# Reshaping a nanobody against DOPA 4,5-dioxygenase

The starting design is a nanobody that rests all three of its binding loops on DOPA 4,5-dioxygenase from Dipodascaceae.

Target: MKDNKPGPNFNANFISYDIHTYYNQNYEGSRQEAKALYDKLVEDFSDEIAKGELNVYDLVDEPAGIHPIGMWEIDFKSPELFSRLVPWYQWNHGNLSVLVHPFSSKGARADHTNHALWIGDRVNLIKDKL

Starting nanobody: QVQLVESGGGLVQAGDSLRLSCAASGLFSYPPDYGWFRQAPGREREFVASINRYGITDYGTDSVKGRFAISRDNAKNTMYLQMNSLKPEDTAVYYCAAWPYEVSYDYADYWGQGTQVTVSS

Computed backbone of the complex, before any changes:
């Protein structure tokens, strides 16, 4: 398989994208749903993870930083992955809220507000820490 | 749990160079930004330099910019502060810190214990 090149980069102002999946850590059903989605993503994108094209981070079972409830996240640089991941989350997110945002030259506040895309219900981030 | 450990401090003469290291142990649940801060006796802690997960740097003052260079080695979970043309006013305890990019460094999750840098005239 010789077609394993990264896709084109995003525009000059967007370096990468982060996707956060939120869940209620105080409700076992929500935690189980979050873990199931995490495991499905790891399985469905295992090649991209192994190549370092997609980074996946562990679930955080408590509020941390700007995140008011439990969450886990991924990041990636390729527009090709964006075009696969966003529909994947749209189809699979179930009851969980998902934030899609860039890492951009405008900074984290803009990225989590004006540049944010939400799948499912919006979560009220702790914006004072941005 | 992540722990940060500074090393490389010491006593040097004005004009000398020194390289500080900050090694992270444990696993981050996020892609970290790193930074260096310093505190001289009787002064508030001040921001020295930061480097984000993609290697983009920032520096606290014009006197630091051009003399100090922050870098990171993601494979070793280590960041460095190269300090050149050291001056007596650089004397301080130097701390490393780590935080997720979406959080102001005022809310850094992890801090090292500090390493002393002393620059004699």
């Amino acid at each position: 398989m010789k077609d394993n090149k990264p896709g084109p980069n995003f525009n000059a102002n967007f370096i990468s994208y982060d996707i956060h999946t939120y869940y209620n850590q105080n409700y076992e059903g929500s935690r189980q749903e979050a873990k199931a989605l995490y495991d499905k993503l790891v399985e469905d994108f295992s090649d991209e993870i192994a190549k370092g094209e997609l980074n996946v981070y562990d679930l955080v079972d408590e509020p941390a930083g700007i995140h008011p409830i439990g969450m886990w996240e991924i990041d990636f640089k390729s527009p090709e992955l964006f075009s696969r991941l966003v529909p994947w989350y749209q189809w699979n997110h179930g009851n969980l809220s998902v934030l899609v945002h860039p890492f951009s030259s405008k900074g984290a506040r803009a990225d989590h507000t004006n540049h944010a895309l939400w799948i499912g219900d919006r979560v009220n981030l702790i914006k004072d820490k941005l | 749990q992540v722990q940060l450990v500074e090393s490389g401090g010491g006593l040097v003469q004005a004009g000398d160079s020194l390289r500080l290291s900050c090694a992270a142990s444990g696993l981050f649940s996020y892609p970290p930004d790193y930074g260096w801060f310093r505190q001289a006796p009787g002064r508030e802690r001040e921001f020295v330099a930061s480097i984000n997960r993609y290697g983009i740097t920032d520096y606290g003052t014009d006197s630091v910019k051009g003399r100090f260079a922050i870098s990171r080695d993601n494979a070793k979970n280590t960041m460095y502060l190269q300090m050149n043309s050291l001056k007596p006013e650089d004397t301080a305890v130097y701390y490393c810190a780590a935080w997720p990019y979406e959080v102001s460094y005022d809310y850094a999750d992890y801090w090292g214990q500090g390493t002393q840098v002393t620059v004699s005239s």

Numbering is sequential along each chain, with no antibody scheme. The binder's Pro31 (CDR1) lies against target Tyr57. In CDR2, Arg53 forms salt bridges with target Asp18 and Asp75, while Tyr54 covers target Ile15 and Phe103. CDR3 reaches the target's Ile66, His112 and Lys129.

All structures and binding effects here are computed estimates, untested by experiment. Each design makes substitutions in the reference, the best binder so far.

## Ser29→Phe and Glu102→Arg

Binder Ser29 grazes the target near Asp58, while Glu102 contacts target Ile66 and His112 and hydrogen-bonds to His67, close to the like-charged Glu73. What do a ring and a charge reversal bring?

A large predicted loss, with no reliable pose. Added bulk or a broken His67 bond may outweigh any relief from repulsion.

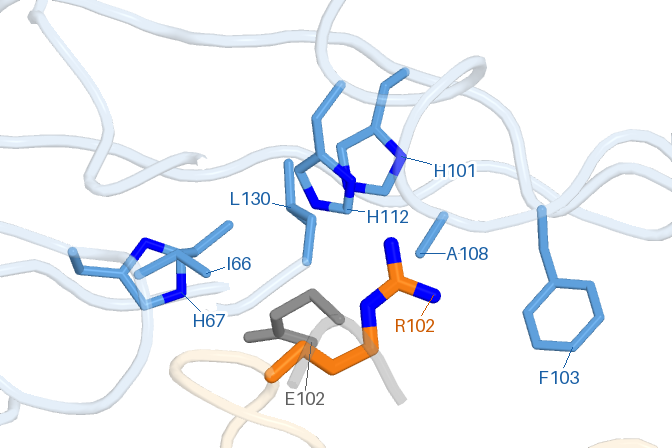
Glu102→Arg is overlaid on the reference pose, old side chain gray and new orange, with target residues including Ile66, His67 and His112 in blue. In every panel, a dashed line is a polar contact in that particular model; the text counts only contacts that most of the models share.

## Tyr30→Trp, Arg53→Lys, Tyr101→His and Glu102→Asn

Binder Tyr30 brushes target Tyr57, Arg53 pairs with the target aspartates, and Tyr101 and Glu102 both meet target His112. Can related side chains stand in?

Predicted binding is far weaker, and the placement uncertain. Similar chemistry need not preserve geometry, though no single substitution can be blamed.

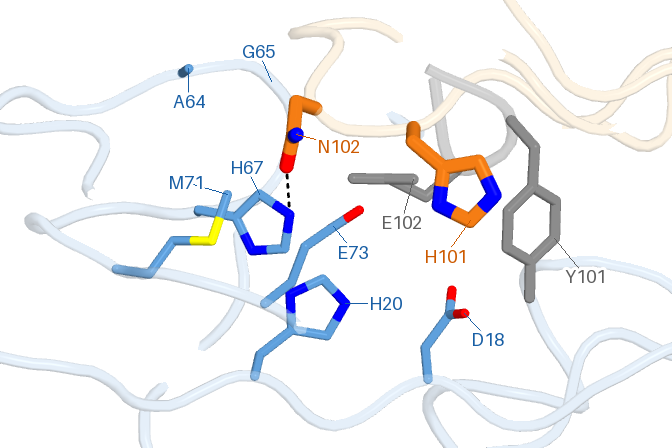
Tyr101→His and Glu102→Asn appear with target Asp18, His67 and Glu73.

## Tyr54→Leu, Tyr101→Phe, Glu102→Asp and Tyr107→Trp

Binder Tyr54, Tyr101 and Glu102 hydrogen-bond to target Ser16, Asp111 and His67 respectively, and Tyr107 leans on target Lys129. How does this set fare?

It is much less likely to bind, by the model, and finds no convincing pose. Removing hydroxyls and shortening the acid may disrupt those bonds.

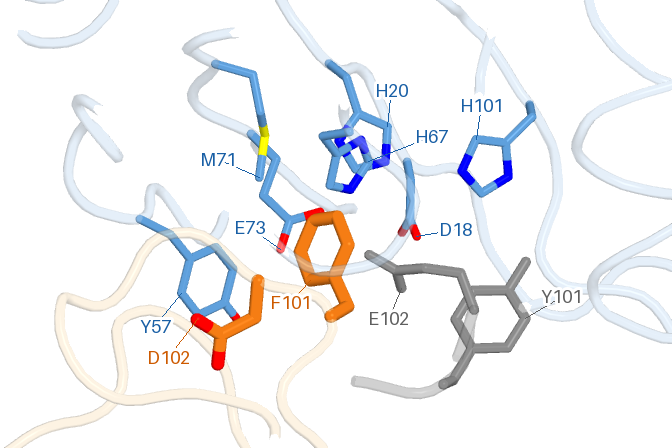
Tyr101→Phe and Glu102→Asp are overlaid near target Asp18, His20 and His67.

## Tyr54→Ile

Besides bonding to target Ser16, binder Tyr54 lies against target Ile15, Lys77 and Phe103. What happens with a smaller, branched side chain?

Predicted affinity is higher, and this becomes the reference. Ile54 only skims the target, so the benefit probably comes from rearrangement. Binder Ser29 now bonds to target Glu62, Tyr30 meets target Ala64, and Arg53 meets target Tyr57. Binder Tyr101 leaves target His101, Ala108 and His112 for Asp18.

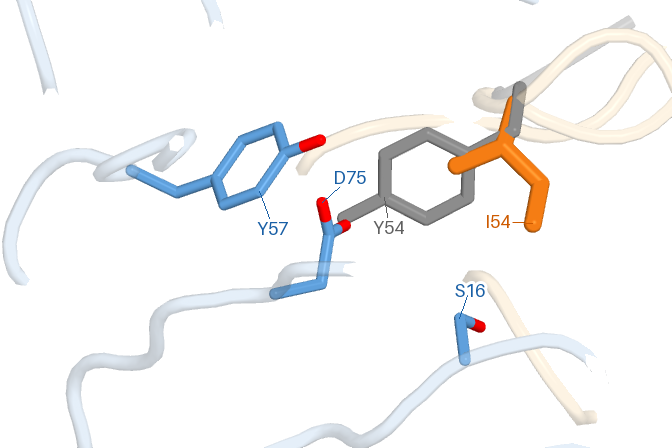
Tyr54→Ile is shown in the new pose with target Ser16, Tyr57 and Asp75.

## Phe28→Thr

Binder Phe28 has no lasting target contact. Does replacing it matter?

Predicted binding is essentially unchanged, so the reference stays. Thr28 is equally unengaged. New contacts elsewhere, with target Met71 and Asp128, may offset a lost bond to Glu62.

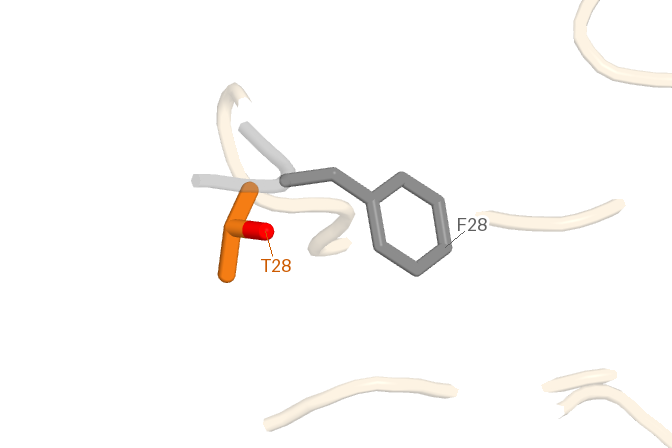
Phe28→Thr appears with no target residue close enough to draw.

## Ser29→Gly and Ile54→Phe

Binder Ser29 bonds to target Glu62, and Ile54 grazes target Ser16 and Asp75. How do glycine and a ring compare?

The predicted loss is large, leaving no dependable pose. A missing hydroxyl, a looser loop or renewed bulk could be responsible.

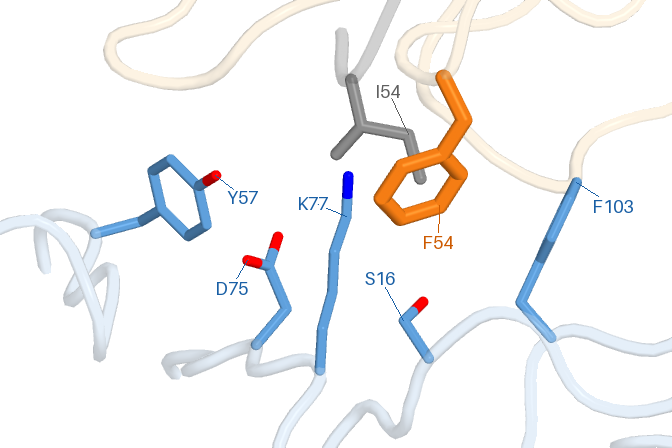
Ile54→Phe appears with target Ser16, Lys77 and Phe103.

## Ser29→Asp

What if only binder Ser29, the partner of target Glu62, changes?

Predicted affinity is far lower, and no clear pose emerges. Aspartate probably turns a hydrogen bond into repulsion between acids.

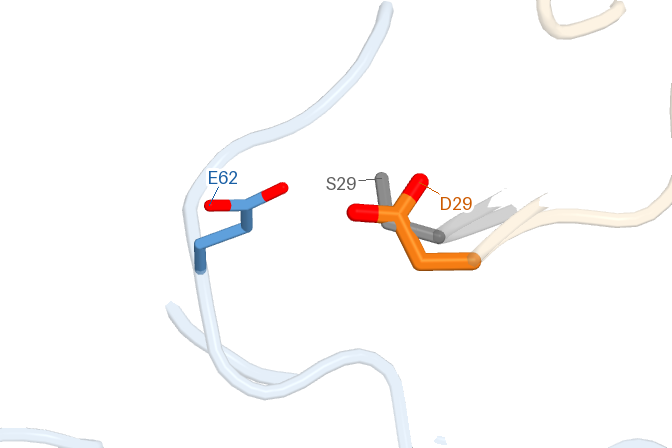
Ser29→Asp is overlaid beside target Glu62.

## Pro100→Tyr and Tyr107→Arg

Binder Pro100 rests on target Gly65, and Tyr107 on target Lys129. What follows from replacing both?

By the model, binding is much less likely, with the placement unresolved. Proline may shape CDR3, and arginine may repel the lysine.

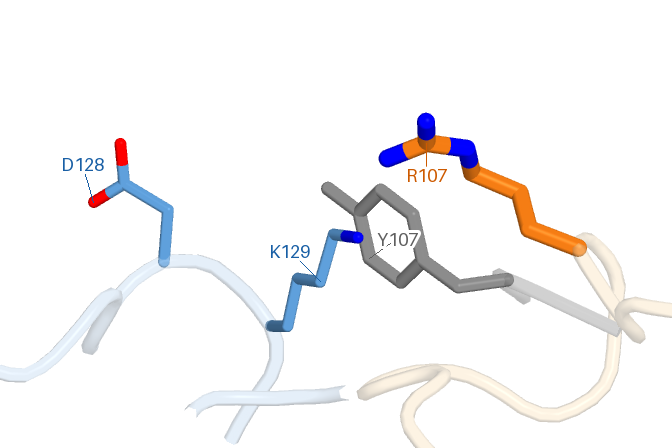
Tyr107→Arg is overlaid beside target Asp128 and Lys129.

## Ile54→Glu and Tyr101→Asp

Binder Ile54 lies near target Asp75, while Tyr101 bonds to target Asp18. How are two acids received?

They bring a large predicted loss and no settled pose. Both introduce negative charge near target aspartates, making repulsion plausible.

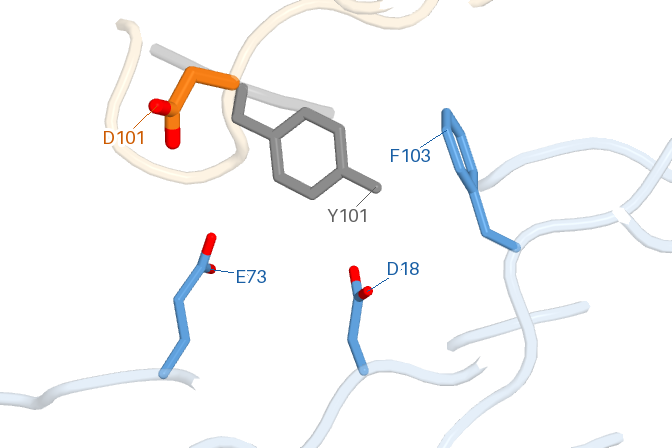
Tyr101→Asp appears with target Asp18, Glu73 and Phe103.

## Arg53→Ala and Tyr101→His

In this reference, binder Arg53 pairs with target Glu73 and Asp75, and Tyr101 with target Asp18. What do smaller residues do here?

Predicted binding is much weaker, without a trustworthy pose. Deleting the salt bridges is a likely cause, though histidine may contribute.

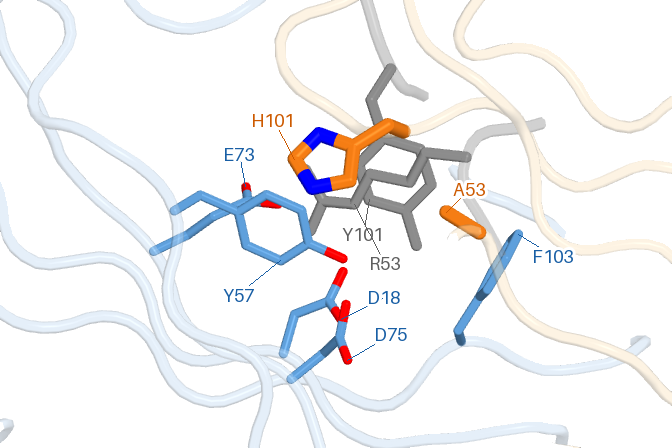
Arg53→Ala and Tyr101→His appear with target Asp18, Glu73 and Asp75.

## Ile54→Phe and Tyr101→Pro

Binder Ile54 brushes target Ser16, and Tyr101 contacts target Asp18. Where do phenylalanine and proline lead?

To far lower predicted affinity and an uncertain pose. The ring may crowd CDR2, or proline may distort CDR3.

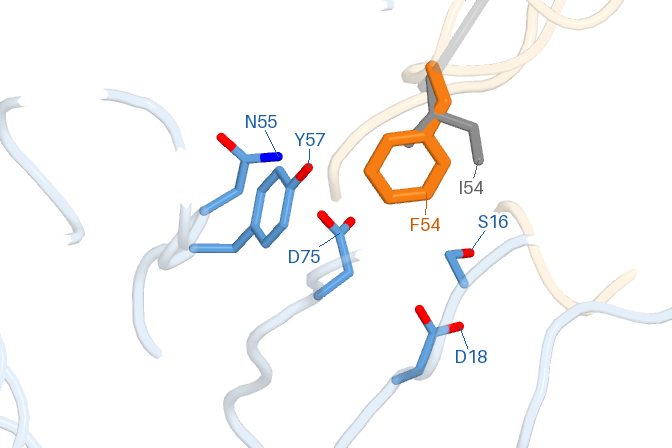
Ile54→Phe is overlaid near target Ser16, Tyr57 and Asp75.

## Ser29→Val, Arg53→His, Ile56→Tyr and Ser104→Glu

Binder Ser29 and Arg53 engage target acids, Ile56 touches target Ile15 and Phe103, and Ser104 shares a backbone hydrogen bond with target Lys129. What comes of changing all three loops?

The result is a large predicted loss with no reliable placement. Histidine, shorter and mostly neutral, probably cannot keep arginine's salt bridges, but its effect is not isolated.

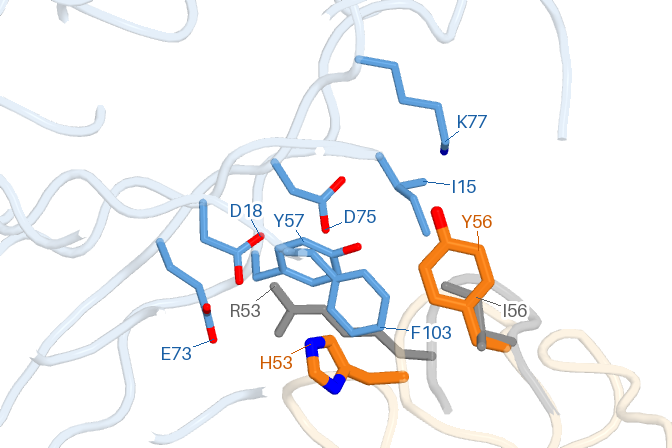
Arg53→His and Ile56→Tyr are overlaid near target Ile15, Asp75 and Phe103.

## Tyr30→His and Ile54→Val

Binder Tyr30 rests on target Ala64, and Ile54 skims target Ser16 and Asp75. What does trimming both do?

Predicted binding is stronger, and both substitutions carry forward. His30 hydrogen-bonds to target Glu73, and Val54 nestles against target Ile15 and Phe103. Either could explain the gain. Elsewhere, binder Tyr101 reaches target Val60 and Ala64, while Ser29 releases target Glu62.

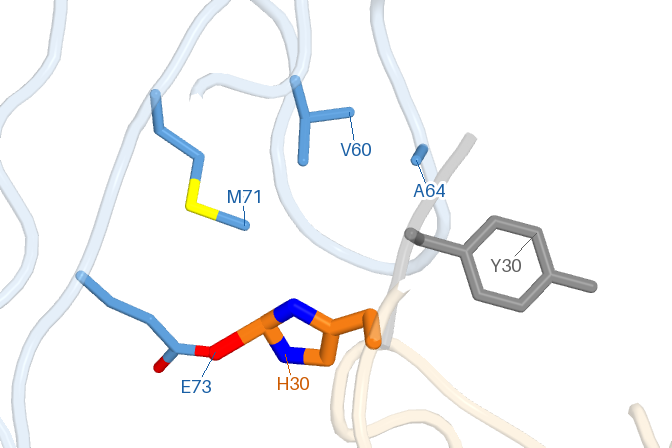
Tyr30→His appears with target Val60, Ala64, Met71 and Glu73.

## Phe28→Thr and Ser104→Ala

Binder Phe28 still has no steady partner, while Ser104 bonds to target Lys129's backbone through both backbone and side chain. How does this pair fare?

Predicted affinity is much lower, and the pose indefinite. Since Phe28→Thr is neutral in an earlier reference, suspicion falls on losing the serine hydroxyl.

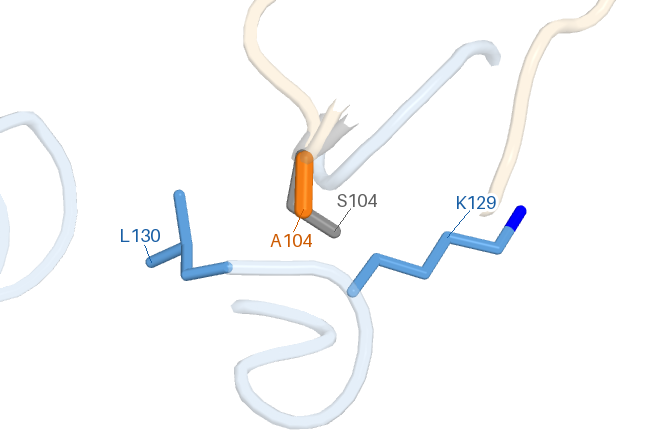
Ser104→Ala appears with target Lys129 and Leu130.

## Tyr107→Thr

Binder Tyr107 lies along target Lys129. Can threonine take its place?

This design is far less likely to bind, by the model, and lacks a clear pose. Threonine probably cannot cover the lysine's long side chain as tyrosine does.

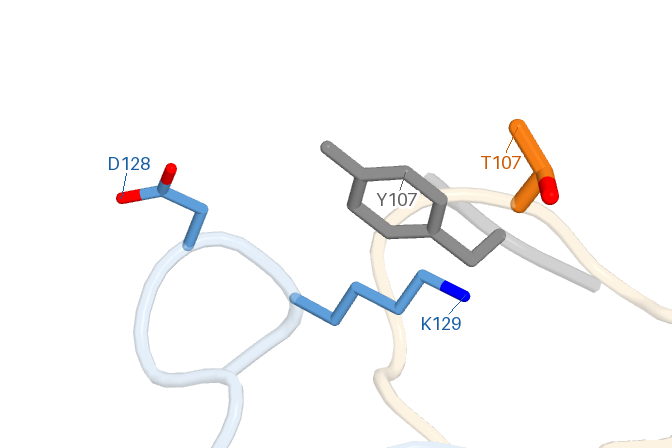
Tyr107→Thr is overlaid beside target Asp128 and Lys129.

## Phe28→Thr, Ser29→Thr, Pro32→Phe and Tyr34→Leu

None of these binder residues now holds a steady target contact. What does rewriting CDR1 do?

It yields a predicted gain and a new reference, with a shifted pose. Thr28 bonds to target Asp58 through backbone and side chain, and Thr29 touches target Val60. Binder Tyr101 returns to target His101, Phe103 and Ala108, while Arg53 gives up target Glu73. The threonines may anchor the loop, though Phe32 and Leu34, neither in steady contact, could help shape it.

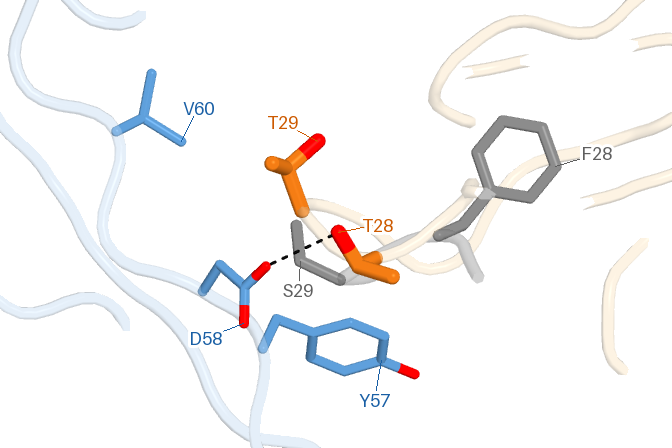
Phe28→Thr and Ser29→Thr are shown in the new pose with target Tyr57, Asp58 and Val60.

## Tyr101→Ser and Tyr105→Arg

Binder Tyr101 sits against target His101, Phe103, Ala108 and His112, whereas Tyr105 has no steady partner. What happens without these rings?

Predicted affinity is higher, and both substitutions are kept. Neither new residue steadily touches the target, so contacts do not explain the gain.

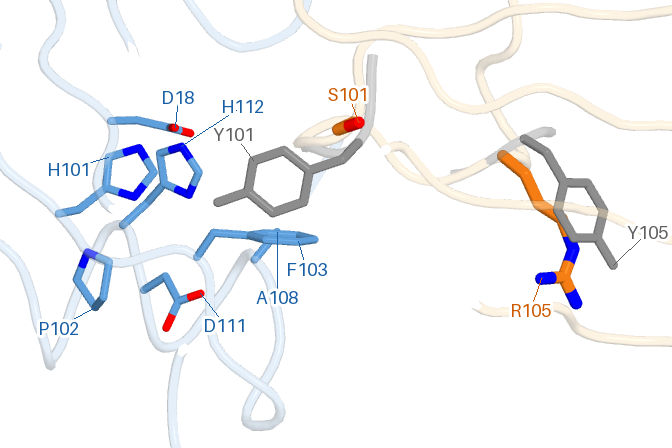
Tyr101→Ser and Tyr105→Arg appear with target His101, Phe103 and His112.

## What the target wants

That last design is the best overall, with far stronger predicted binding than the start.

Final nanobody: QVQLVESGGGLVQAGDSLRLSCAASGLTTHPFDLGWFRQAPGREREFVASINRVGITDYGTDSVKGRFAISRDNAKNTMYLQMNSLKPEDTAVYYCAAWPSEVSRDYADYWGQGTQVTVSS

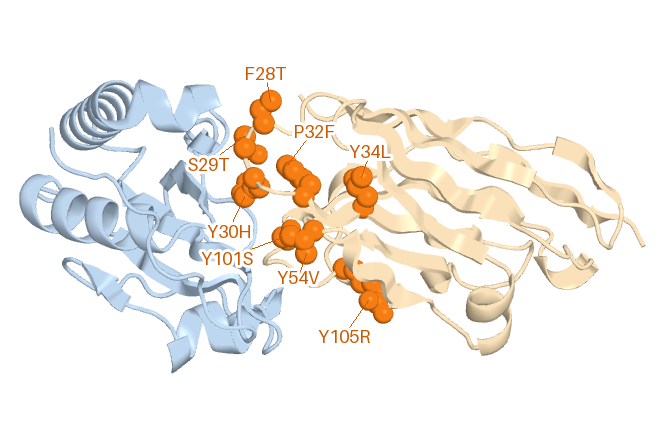
The final complex shows the target in pale blue and the binder in pale orange, with side chains that differ from the start as orange spheres.

In the binder's CDR1, the predictions favor small polar Thr28 and Thr29 against target Asp58 and Val60, as part of a remodeled loop, with Pro31 on target Tyr57. In CDR2, they favor positively charged Arg53 bridging target Asp18 and Asp75, and a compact, beta-branched hydrophobic residue at 54, with valine reaching target Ile15 and Phe103.

In CDR3, the favored designs keep Glu102 bonded to target His67, and Ser104 and aromatic Tyr107 against target Lys129. Binder position 101 need not stay aromatic, despite its tyrosine's extensive contacts.

The clearest predicted penalties are for aspartate at binder position 29 and threonine at 107. Replacing Arg53, Glu102 or Ser104, or putting phenylalanine or glutamate at 54, also looks unfavorable, though that evidence comes only from combined substitutions.